# Reading an antibody interface on a Salasmaviridae double-strand binding protein

The target is a double-strand binding protein from the phage family Salasmaviridae, or possibly one domain of it. The binder is an antibody Fv with a heavy chain (HC) and a light chain (LC).

Target sequence: MAKKITRTITQSHIVVGELQDNQIIEIGSIVEDVKVDEVKALKIIRKAFPERNVLVLEVKIEEGLYEISQDDFVKYGKKVEAPVEEAKESSEEVVA

Starting design: VH: QVQLVQSGAEVKKPGASVKVSCKASGYTFTDQAIHWVRQAPGQGLEWMGWIIPLDGSTNYAQKVQGRVTMTADTSTSTAYMDLRSLRSDDTAVYYCARDYDDGDNEVWGQGTTVTVSS VL: DIVMTQTPLSLSVTPGQPASISCKSSQSVDDGNGISRLYWYLQKPGQPPQLLIYEASNRASGVPDRFSGSGSGTDFTLKISRVEAEDVGIYYCMQGLESPYTFGQGTKVEIK

Backbone model:
């Protein structure tokens, strides 16, 4: 069997509602690949639906064990360049 | 101007309840969560929980779970924190705070001193 | 619960000198999207706390640029490049990644 790489991935499924004419209508869901609570979920959906009267109906936290063959991981993955040592003297920008 | 104005100081006996109000103005009350934080005399800060005023959803710190109820009245733009079965170690200043957002700083109420003594 | 540990617990600083406060969490407070849910507060004498730094490194509106935050994961630092008399008070770090949100024990900064 080909060598496999496994990881546990946590997802937050945010069920989104909208207040329309004194009724709450489910309008969809957003999946975040991190654990979020309802306060963070609210910020996420307000950015996604600006100037709409949206609210969080539910946040479902799901964990899944995912696997990929090592060959596919290398084929589709991006090789990351080695980290550069921190510069001692400079900052990248000075804000005026 | 965004403001959170809290109710006045309370003196209570052990076993009683206290309900602290937090009236919001200067922003749309239902847009952001309200946090409750307390500070015992000479001590650090302790987060108690949050409420989302739009739908009344809450999350409480386990230490106060079962003794606290947080509510919001959107018609008066007022959040409430009701703490029951008071003990002497509930003596603290209780703060409400509106959560921060992009471009909006976090805003704190002035604090409400609750003293629990025999 | 995520435990937040500040060092030092007290600083006595000559005006104009720098100050540095460390905050270490018992587990990572990074959310996996590159955001550290780490916050710095100042509580001046007789006042409620005020937010200085959100998400580890962003200054809140109106906070002077002598305040800077840095770090990720479990290790965070607040720096004050030149301490002024108005900076006196107790500094707290807080994690806002998961309930219960938790504060460090505080660092008292006072003028020598």
């Amino acid at each position: 069997m080909a060598k496999k790489i496994t990881r546990t991935i946590t997802q937050s499924h945010i069920v989104v509602g909208e207040l329309q004419d004194n009724q709450i209508i489910e309008i969809g869901s957003i999946v975040e690949d991190v654990k979020v609570d309802e306060v963070k979920a609210l910020k996420i959906i307000r950015k996604a639906f600006p100037e709409r009267n949206v609210l969080v109906l539910e946040v479902k936290i799901e964990e899944g064990l995912y696997e990929i063959s090592q060959d596919d991981f290398v084929k589709y993955g991006k090789k990351v360049e080695a980290p550069v040592e921190e510069a001692k003297e400079s900052s990248e920008e000075v804000v005026a | 101007q965004v403001q959170l104005v809290q109710s006045g100081a309370e003196v209570k006996k052990p076993g009683a309840s206290v309900k602290v109000s937090c009236k919001a103005s200067g922003y749309t009350f239902t847009d952001q969560a309200i946090h409750w934080v307390r500070q015992a005399p000479g001590q650090g800060l302790e987060w108690m929980g949050w409420i989302i005023p739009l739908d009344g959803s809450t999350n409480y710190a386990q230490k106060v779970q079962g003794r606290v109820t947080m509510t919001a009245d959107t018609s008066t733009s007022t959040a409430y924190m009701d703490l029951r079965s008071l003990r002497s170690d509930d003596t603290a200043v209780y703060y409400c705070a509106r959560d921060y957002d992009d471009g909006d700083n976090e805003v704190w109420g002035q604090g409400t001193t609750v003293t629990v003594s025999s | 619960d995520i435990v937040m540990t500040q060092t030092p617990l007290s600083l006595s600083v000559t005006p104009g000198q720098p100050a540095s406060i460390s905050c270490k969490s018992s587990q990572s407070v990074d959310d996996g999207n590159g955001i550290s849910r780490l916050y710095w507060y100042l509580q001046k004498p007789g006042q409620p706390p005020q937010l200085l730094i959100y998400e580890a490194s962003n200054r809140a509106s109106g906070v002077p640029d002598r305040f800077s935050g840095s770090g990720s994961g479990t290790d965070f630092t607040l720096k004050i490049s030149r301490v002024e008399a108005e900076d006196v008070g107790i500094y707290y770090c807080m994690q806002g990644l998961e309930s219960p949100y938790t504060f460090g024990q505080g660092t008292k900064v006072e003028i020598k």

The target site centres on a helix bearing E38, V39, K40, L42, K43, R46 and K47. Around it lie loop residues V34, D37 and N53 and a strand carrying V54, L55 and V56.

Binder residues are marked HC or LC, and unmarked residues belong to the target. Numbering is sequential along each chain. All structures and binding outcomes here are computer predictions, not measurements. Each variant is made from the baseline, the best design so far.

## HC A33F, LC D31I and LC Y101W

Problem: Up, down or flat: predicted binding after these mutations?

Solution: Down, so the starting design stays. In it, HC A33 rests against V39, LC D31 grazes V34, and LC Y101 hydrogen-bonds to D37 and K40. The variant cannot be placed reliably. Larger rings may crowd the helix, but no single mutation can be blamed.

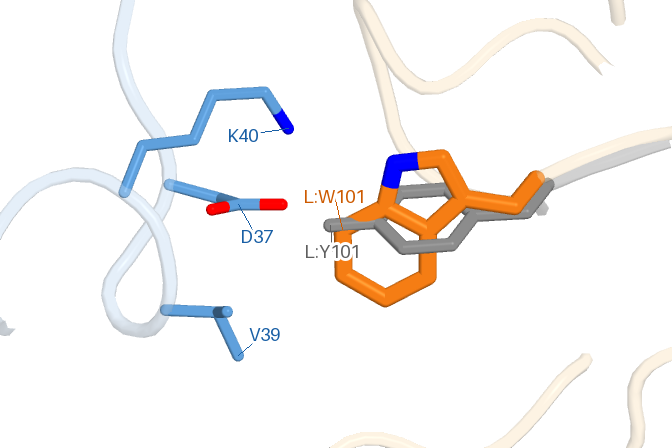
LC Y101W is laid onto the baseline pose near D37, V39 and K40, with the old side chain gray, the new one orange and target residues blue. Dashes in these pictures mark polar contacts in a single prediction; the description keeps to bonds found in a majority of the models.

## LC G96D

Problem: Could this CDR-L3 mutation weaken the modelled interaction?

Solution: Unlikely; it is predicted to strengthen it, and becomes the baseline. The backbone hydrogen bond to K40 persists, while the bonds from LC N33 to E32 and LC Y101 to K40 disappear. These contacts do not explain the gain, though a negative charge plausibly suits the lysine-rich helix.

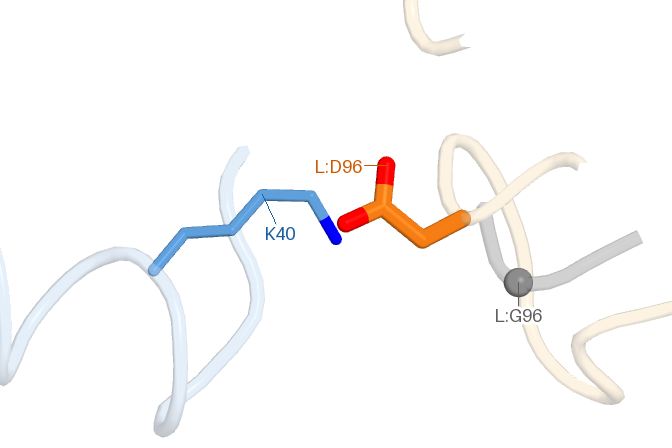
LC G96D is shown with target K40.

## HC Y100D, LC G32S and LC R37Y

Problem: Do these mutations make the binder less effective in the model?

Solution: No, predicted binding is about equal, and the baseline stays. The pose shifts: HC D100 bonds to K43 through its backbone, LC S32 hydrogen-bonds to V31 and E32, and LC Y37 reaches I44 as well as K40. Losses elsewhere, including the HC D31 salt bridge to R46 and HC L54 packing against L55, may offset these gains.

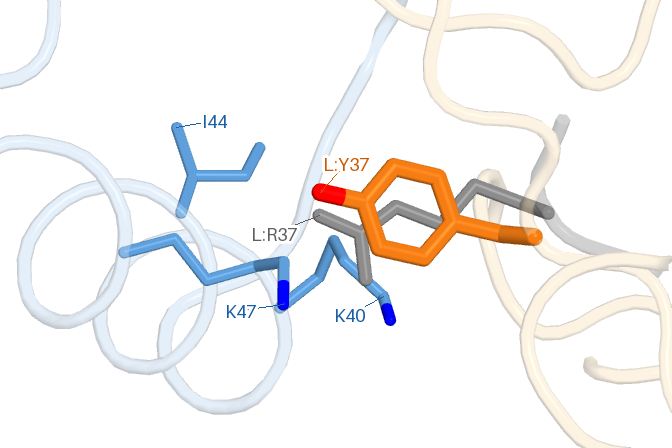
LC R37Y is shown near K40, I44 and K47, with the old binder laid onto the new pose.

## LC D31F

Problem: With LC D31F, would the binder be expected to hold on more firmly?

Solution: No, its predicted hold is far looser, and the mutation is dropped. The baseline's CDR-L1 aspartate lies against V34, whereas the variant has no dependable pose. A hydrophobic neighbour does not guarantee that an aromatic ring will suit; added bulk or lost charge could be responsible.

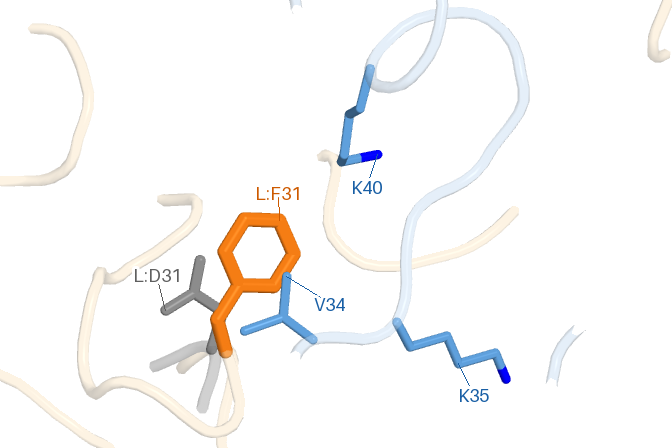
LC D31F is shown with V34, K35 and K40.

## HC D99V, LC D96N and LC L97Y

Problem: Does computed binding go up, go down or stay flat?

Solution: Down, leaving the baseline unchanged. Beforehand, HC D99 forms a salt bridge with K43, the LC D96 backbone bonds to K40, and LC L97 brushes that lysine. No trustworthy pose emerges afterward. Removing acids that face lysines is a plausible cost, although the mutations' effects cannot be separated.

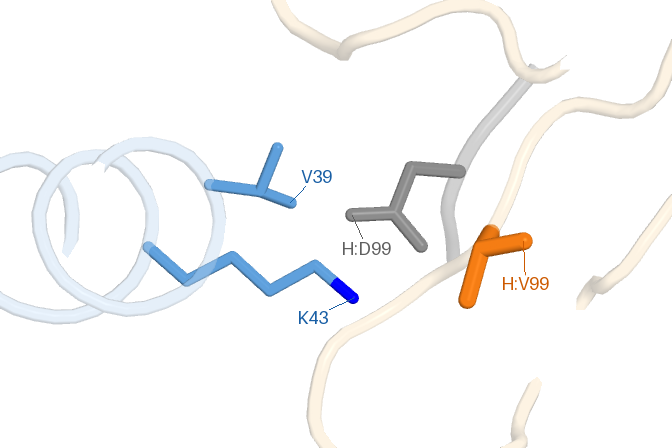
HC D99V is shown with V39 and K43.

## HC I52K

Problem: Could lysine at this CDR-H2 position weaken the predicted interaction?

Solution: Yes, it is expected to weaken it greatly, and is not kept. The isoleucine sits against E38, which might suggest an opening for a salt bridge, yet the lysine variant finds no convincing pose. The position probably depends on compact nonpolar packing more than on charge pairing.

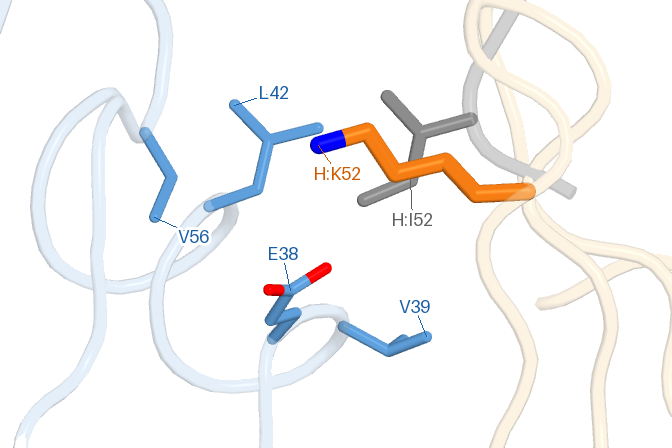
HC I52K is shown with E38, V39, L42 and V56.

## HC D55T

Problem: Is HC D55T predicted to render the binder less effective?

Solution: No, the model finds it far more effective, and it becomes the baseline. The CDR-H2 aspartate only skims V56, while threonine settles against L55. A small, uncharged side chain likely fits this hydrophobic strand better than a carboxylate, which prefers to stay in water.

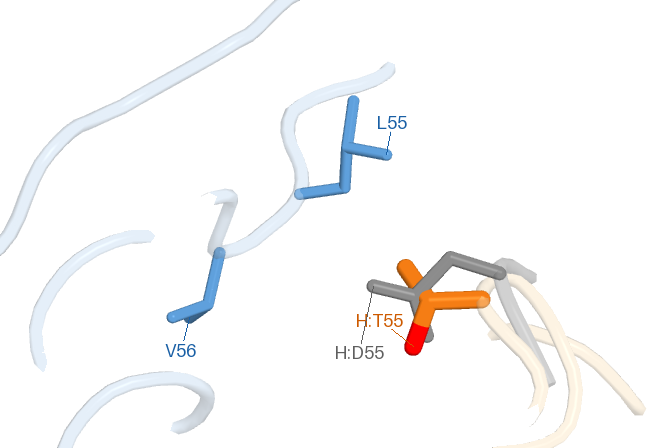
HC D55T is shown with L55 and V56.

## HC D102M

Problem: With methionine here in CDR-H3, would the modelled hold be firmer?

Solution: No, it is predicted to be about as firm as before, so the aspartate stays. Its salt bridge with K47 vanishes, and methionine makes no lasting contact. That bridge apparently adds little, perhaps because water competes for both charges.

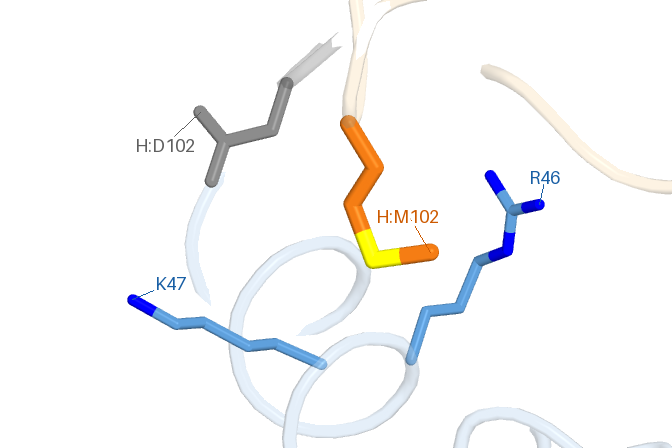
HC D102M is shown with R46 and K47.

## HC T30D, HC W50H and HC D99W

Problem: Up, down or flat: where does expected binding go?

Solution: Sharply down, and the baseline stands. HC T30 has no stable contact to lose, but HC W50 covers E38 and V39, and HC D99 pairs with K43. The variant's placement is uncertain. Shrinking the ring and removing the acid are both reasonable suspects, though neither is isolated.

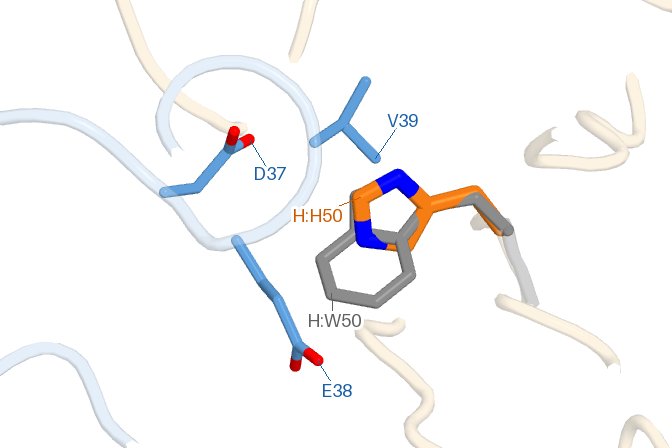
HC W50H is shown with D37, E38 and V39.

## LC Y101L

Problem: Could LC Y101L weaken the computed interaction?

Solution: Yes, weaker binding is predicted, so tyrosine is retained. This CDR-L3 residue hydrogen-bonds to D37 in the baseline. Leucine is shorter, lacks a hydroxyl and makes no persistent contact, suggesting that reaching D37 with a donor matters.

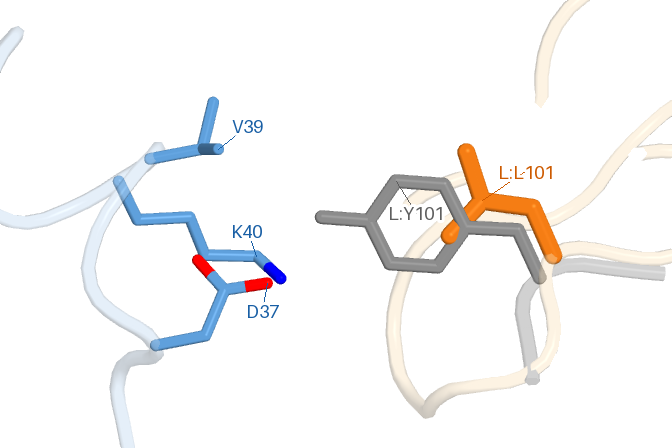
LC Y101L is shown with D37, V39 and K40.

## HC T55W

Problem: Does tryptophan here make the binder less effective in the model?

Solution: Yes, it is predicted to be far less effective, and threonine stays. Tryptophan keeps the L55 contact and adds V56, so contacts alone do not explain the drop. Taken with the aspartate result, it suggests a preference for a residue that is both small and uncharged.

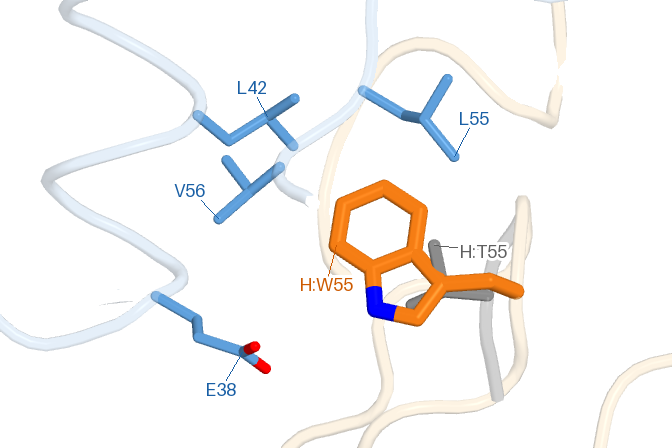
HC T55W is shown with E38, L42, L55 and V56.

## LC G32I

Problem: Would a binder carrying LC G32I be expected to grip more firmly?

Solution: No, the predicted grip is much weaker, and glycine stays. Isoleucine turns a glancing contact with V34 into packing, while LC D31 closes on V34 and HC W50 on D37. The added contacts do not account for the loss. CDR-L1 may need a backbone shape that a bulky, branched residue strains.

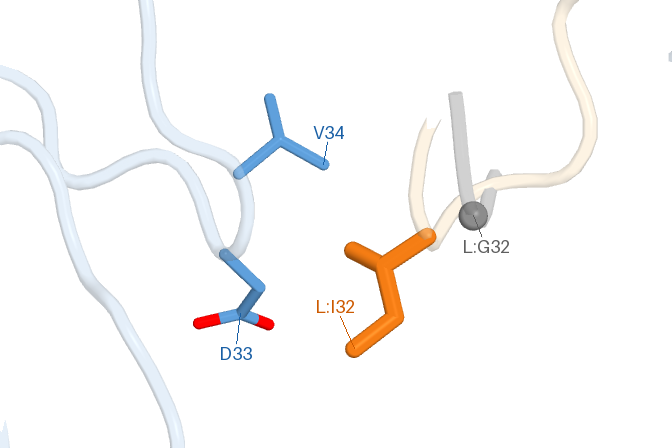
LC G32I is shown with D33 and V34.

## LC D31N, LC G32A and LC R37Y

Problem: Does predicted binding rise, fall or hold level?

Solution: It falls, and none of the mutations is kept. LC N31 presses closer to V34, and LC A32 lightly touches D33 and V34. LC Y37 still meets K40 without arginine's like-charge approach to K40 and K43, and LC D96 gains a salt bridge with K40. These seemingly helpful changes leave the decline unexplained.

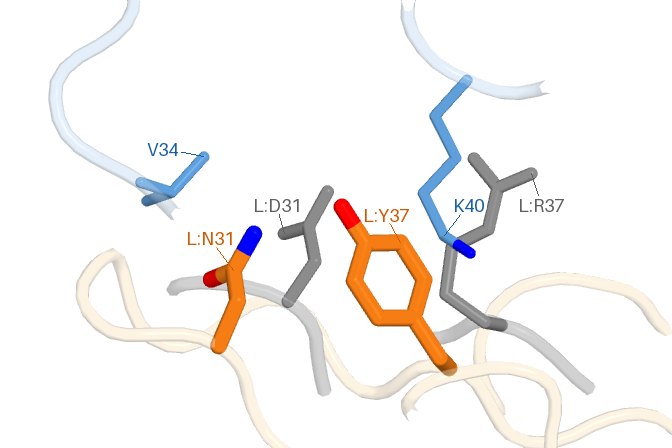
LC R37Y and LC D31N are shown with V34 and K40.

## HC H35I

Problem: Could this CDR-H1 mutation weaken the modelled interaction?

Solution: Unlikely; binding is expected to stay similar, and the baseline holds. Histidine only grazes V39, and isoleucine makes no consistent contact. HC I52 meanwhile trades E38 for L42. The slight touch on V39 seems dispensable.

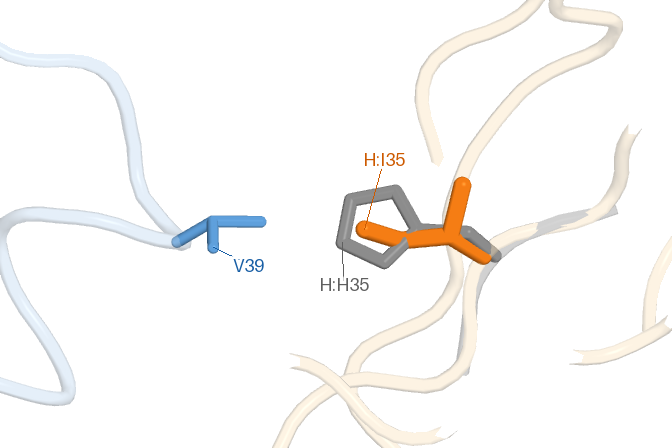
HC H35I is shown with V39.

## HC I52L, LC D31R and LC Y101P

Problem: Are these mutations predicted to leave the binder less effective?

Solution: Yes, far less, and they are dropped. In a shifted pose, HC L52 meets V39 as well as E38, LC R31 moves from V34 to I44, and LC P101 loses the D37 bond. HC W50 gains a bond to D37 and LC D96 a bridge to K40, but LC N33 and LC R37 lose their packing. Losing tyrosine may contribute, as LC Y101L suggests, though its share is unknown.

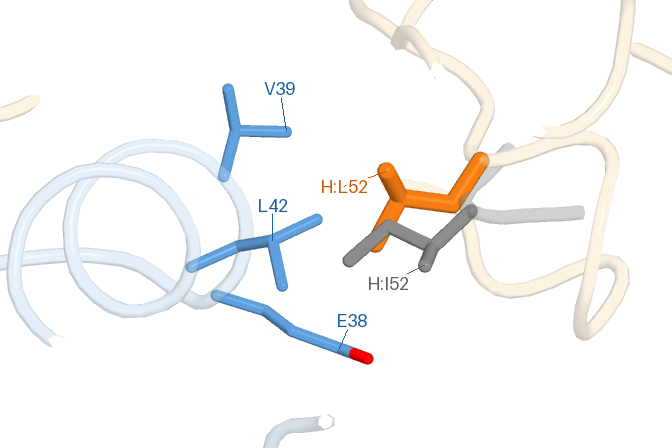
HC I52L is shown with E38, V39 and L42.

## LC D96G

Problem: With glycine restored, would the computed hold be firmer?

Solution: No, it is predicted to be less firm, so aspartate remains. The backbone bond to K40 survives, and LC Y101 regains its own bond to that lysine. Both directions of this swap favor aspartate, consistent with an electrostatic benefit.

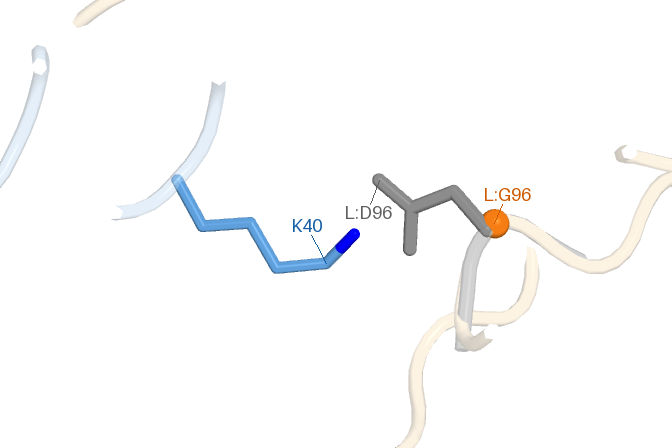
LC D96G is shown with K40.

## HC Q32F, HC L54K and LC I35K

Problem: Up, down or flat: modelled binding after these mutations?

Solution: Up, and all three enter the baseline. HC K54 keeps leucine's contact with L55, adds packing against V54, and hydrogen-bonds to N53 and the V54 backbone. HC F32 brushes R46 as well as L42, while LC position 35 still has no steady contact. Lysine's nonpolar stem and polar tip make HC L54K an appealing explanation, but no variant tests it alone.

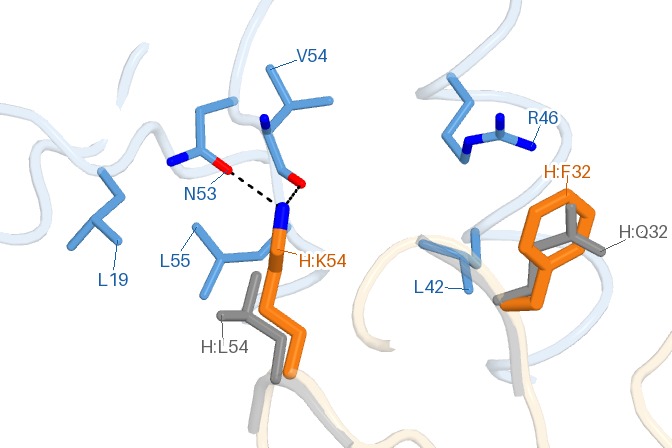
HC L54K and HC Q32F are shown with L42, R46, N53, V54 and L55.

## The resulting design

The best design carries HC Q32F, HC L54K, HC D55T, LC I35K and LC G96D. It is predicted to bind far better than the start, with a confidently modelled interface.

Final design: VH: QVQLVQSGAEVKKPGASVKVSCKASGYTFTDFAIHWVRQAPGQGLEWMGWIIPKTGSTNYAQKVQGRVTMTADTSTSTAYMDLRSLRSDDTAVYYCARDYDDGDNEVWGQGTTVTVSS VL: DIVMTQTPLSLSVTPGQPASISCKSSQSVDDGNGKSRLYWYLQKPGQPPQLLIYEASNRASGVPDRFSGSGSGTDFTLKISRVEAEDVGIYYCMQDLESPYTFGQGTKVEIK

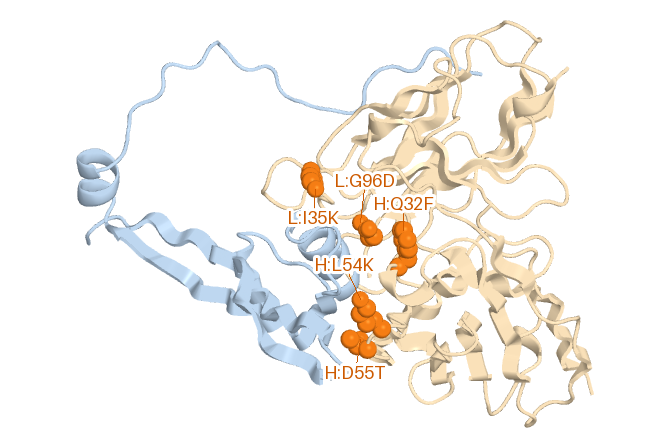
The final complex shows the target in pale blue and the binder in pale orange, with side chains that differ from the start as orange spheres.

## What this target wants

Along the helix's basic residues, the predictions favor acidic partners. LC D96 near K40 has the clearest support. HC D99 pairs with K43, and HC D31 and HC D101 with R46, though none is tested alone. The HC D102 bridge to K47 appears optional.

Around D37, E38 and V39, they favor a hydrogen-bonding tyrosine at LC 101 and nonpolar packing from HC I52, with HC A33 and HC W50 supported less directly. At the strand, they favor small, uncharged threonine at HC 55, and possibly a long side chain with a donor tip at HC 54. Beside V34, they favor keeping LC D31 and LC G32.

The predictions argue against bulk at HC 55, LC 31 and LC 32, lysine at HC 52, and loss of the LC Y101 bond to D37. Extra contacts alone are a poor guide, since several variants gain them while predicted binding falls.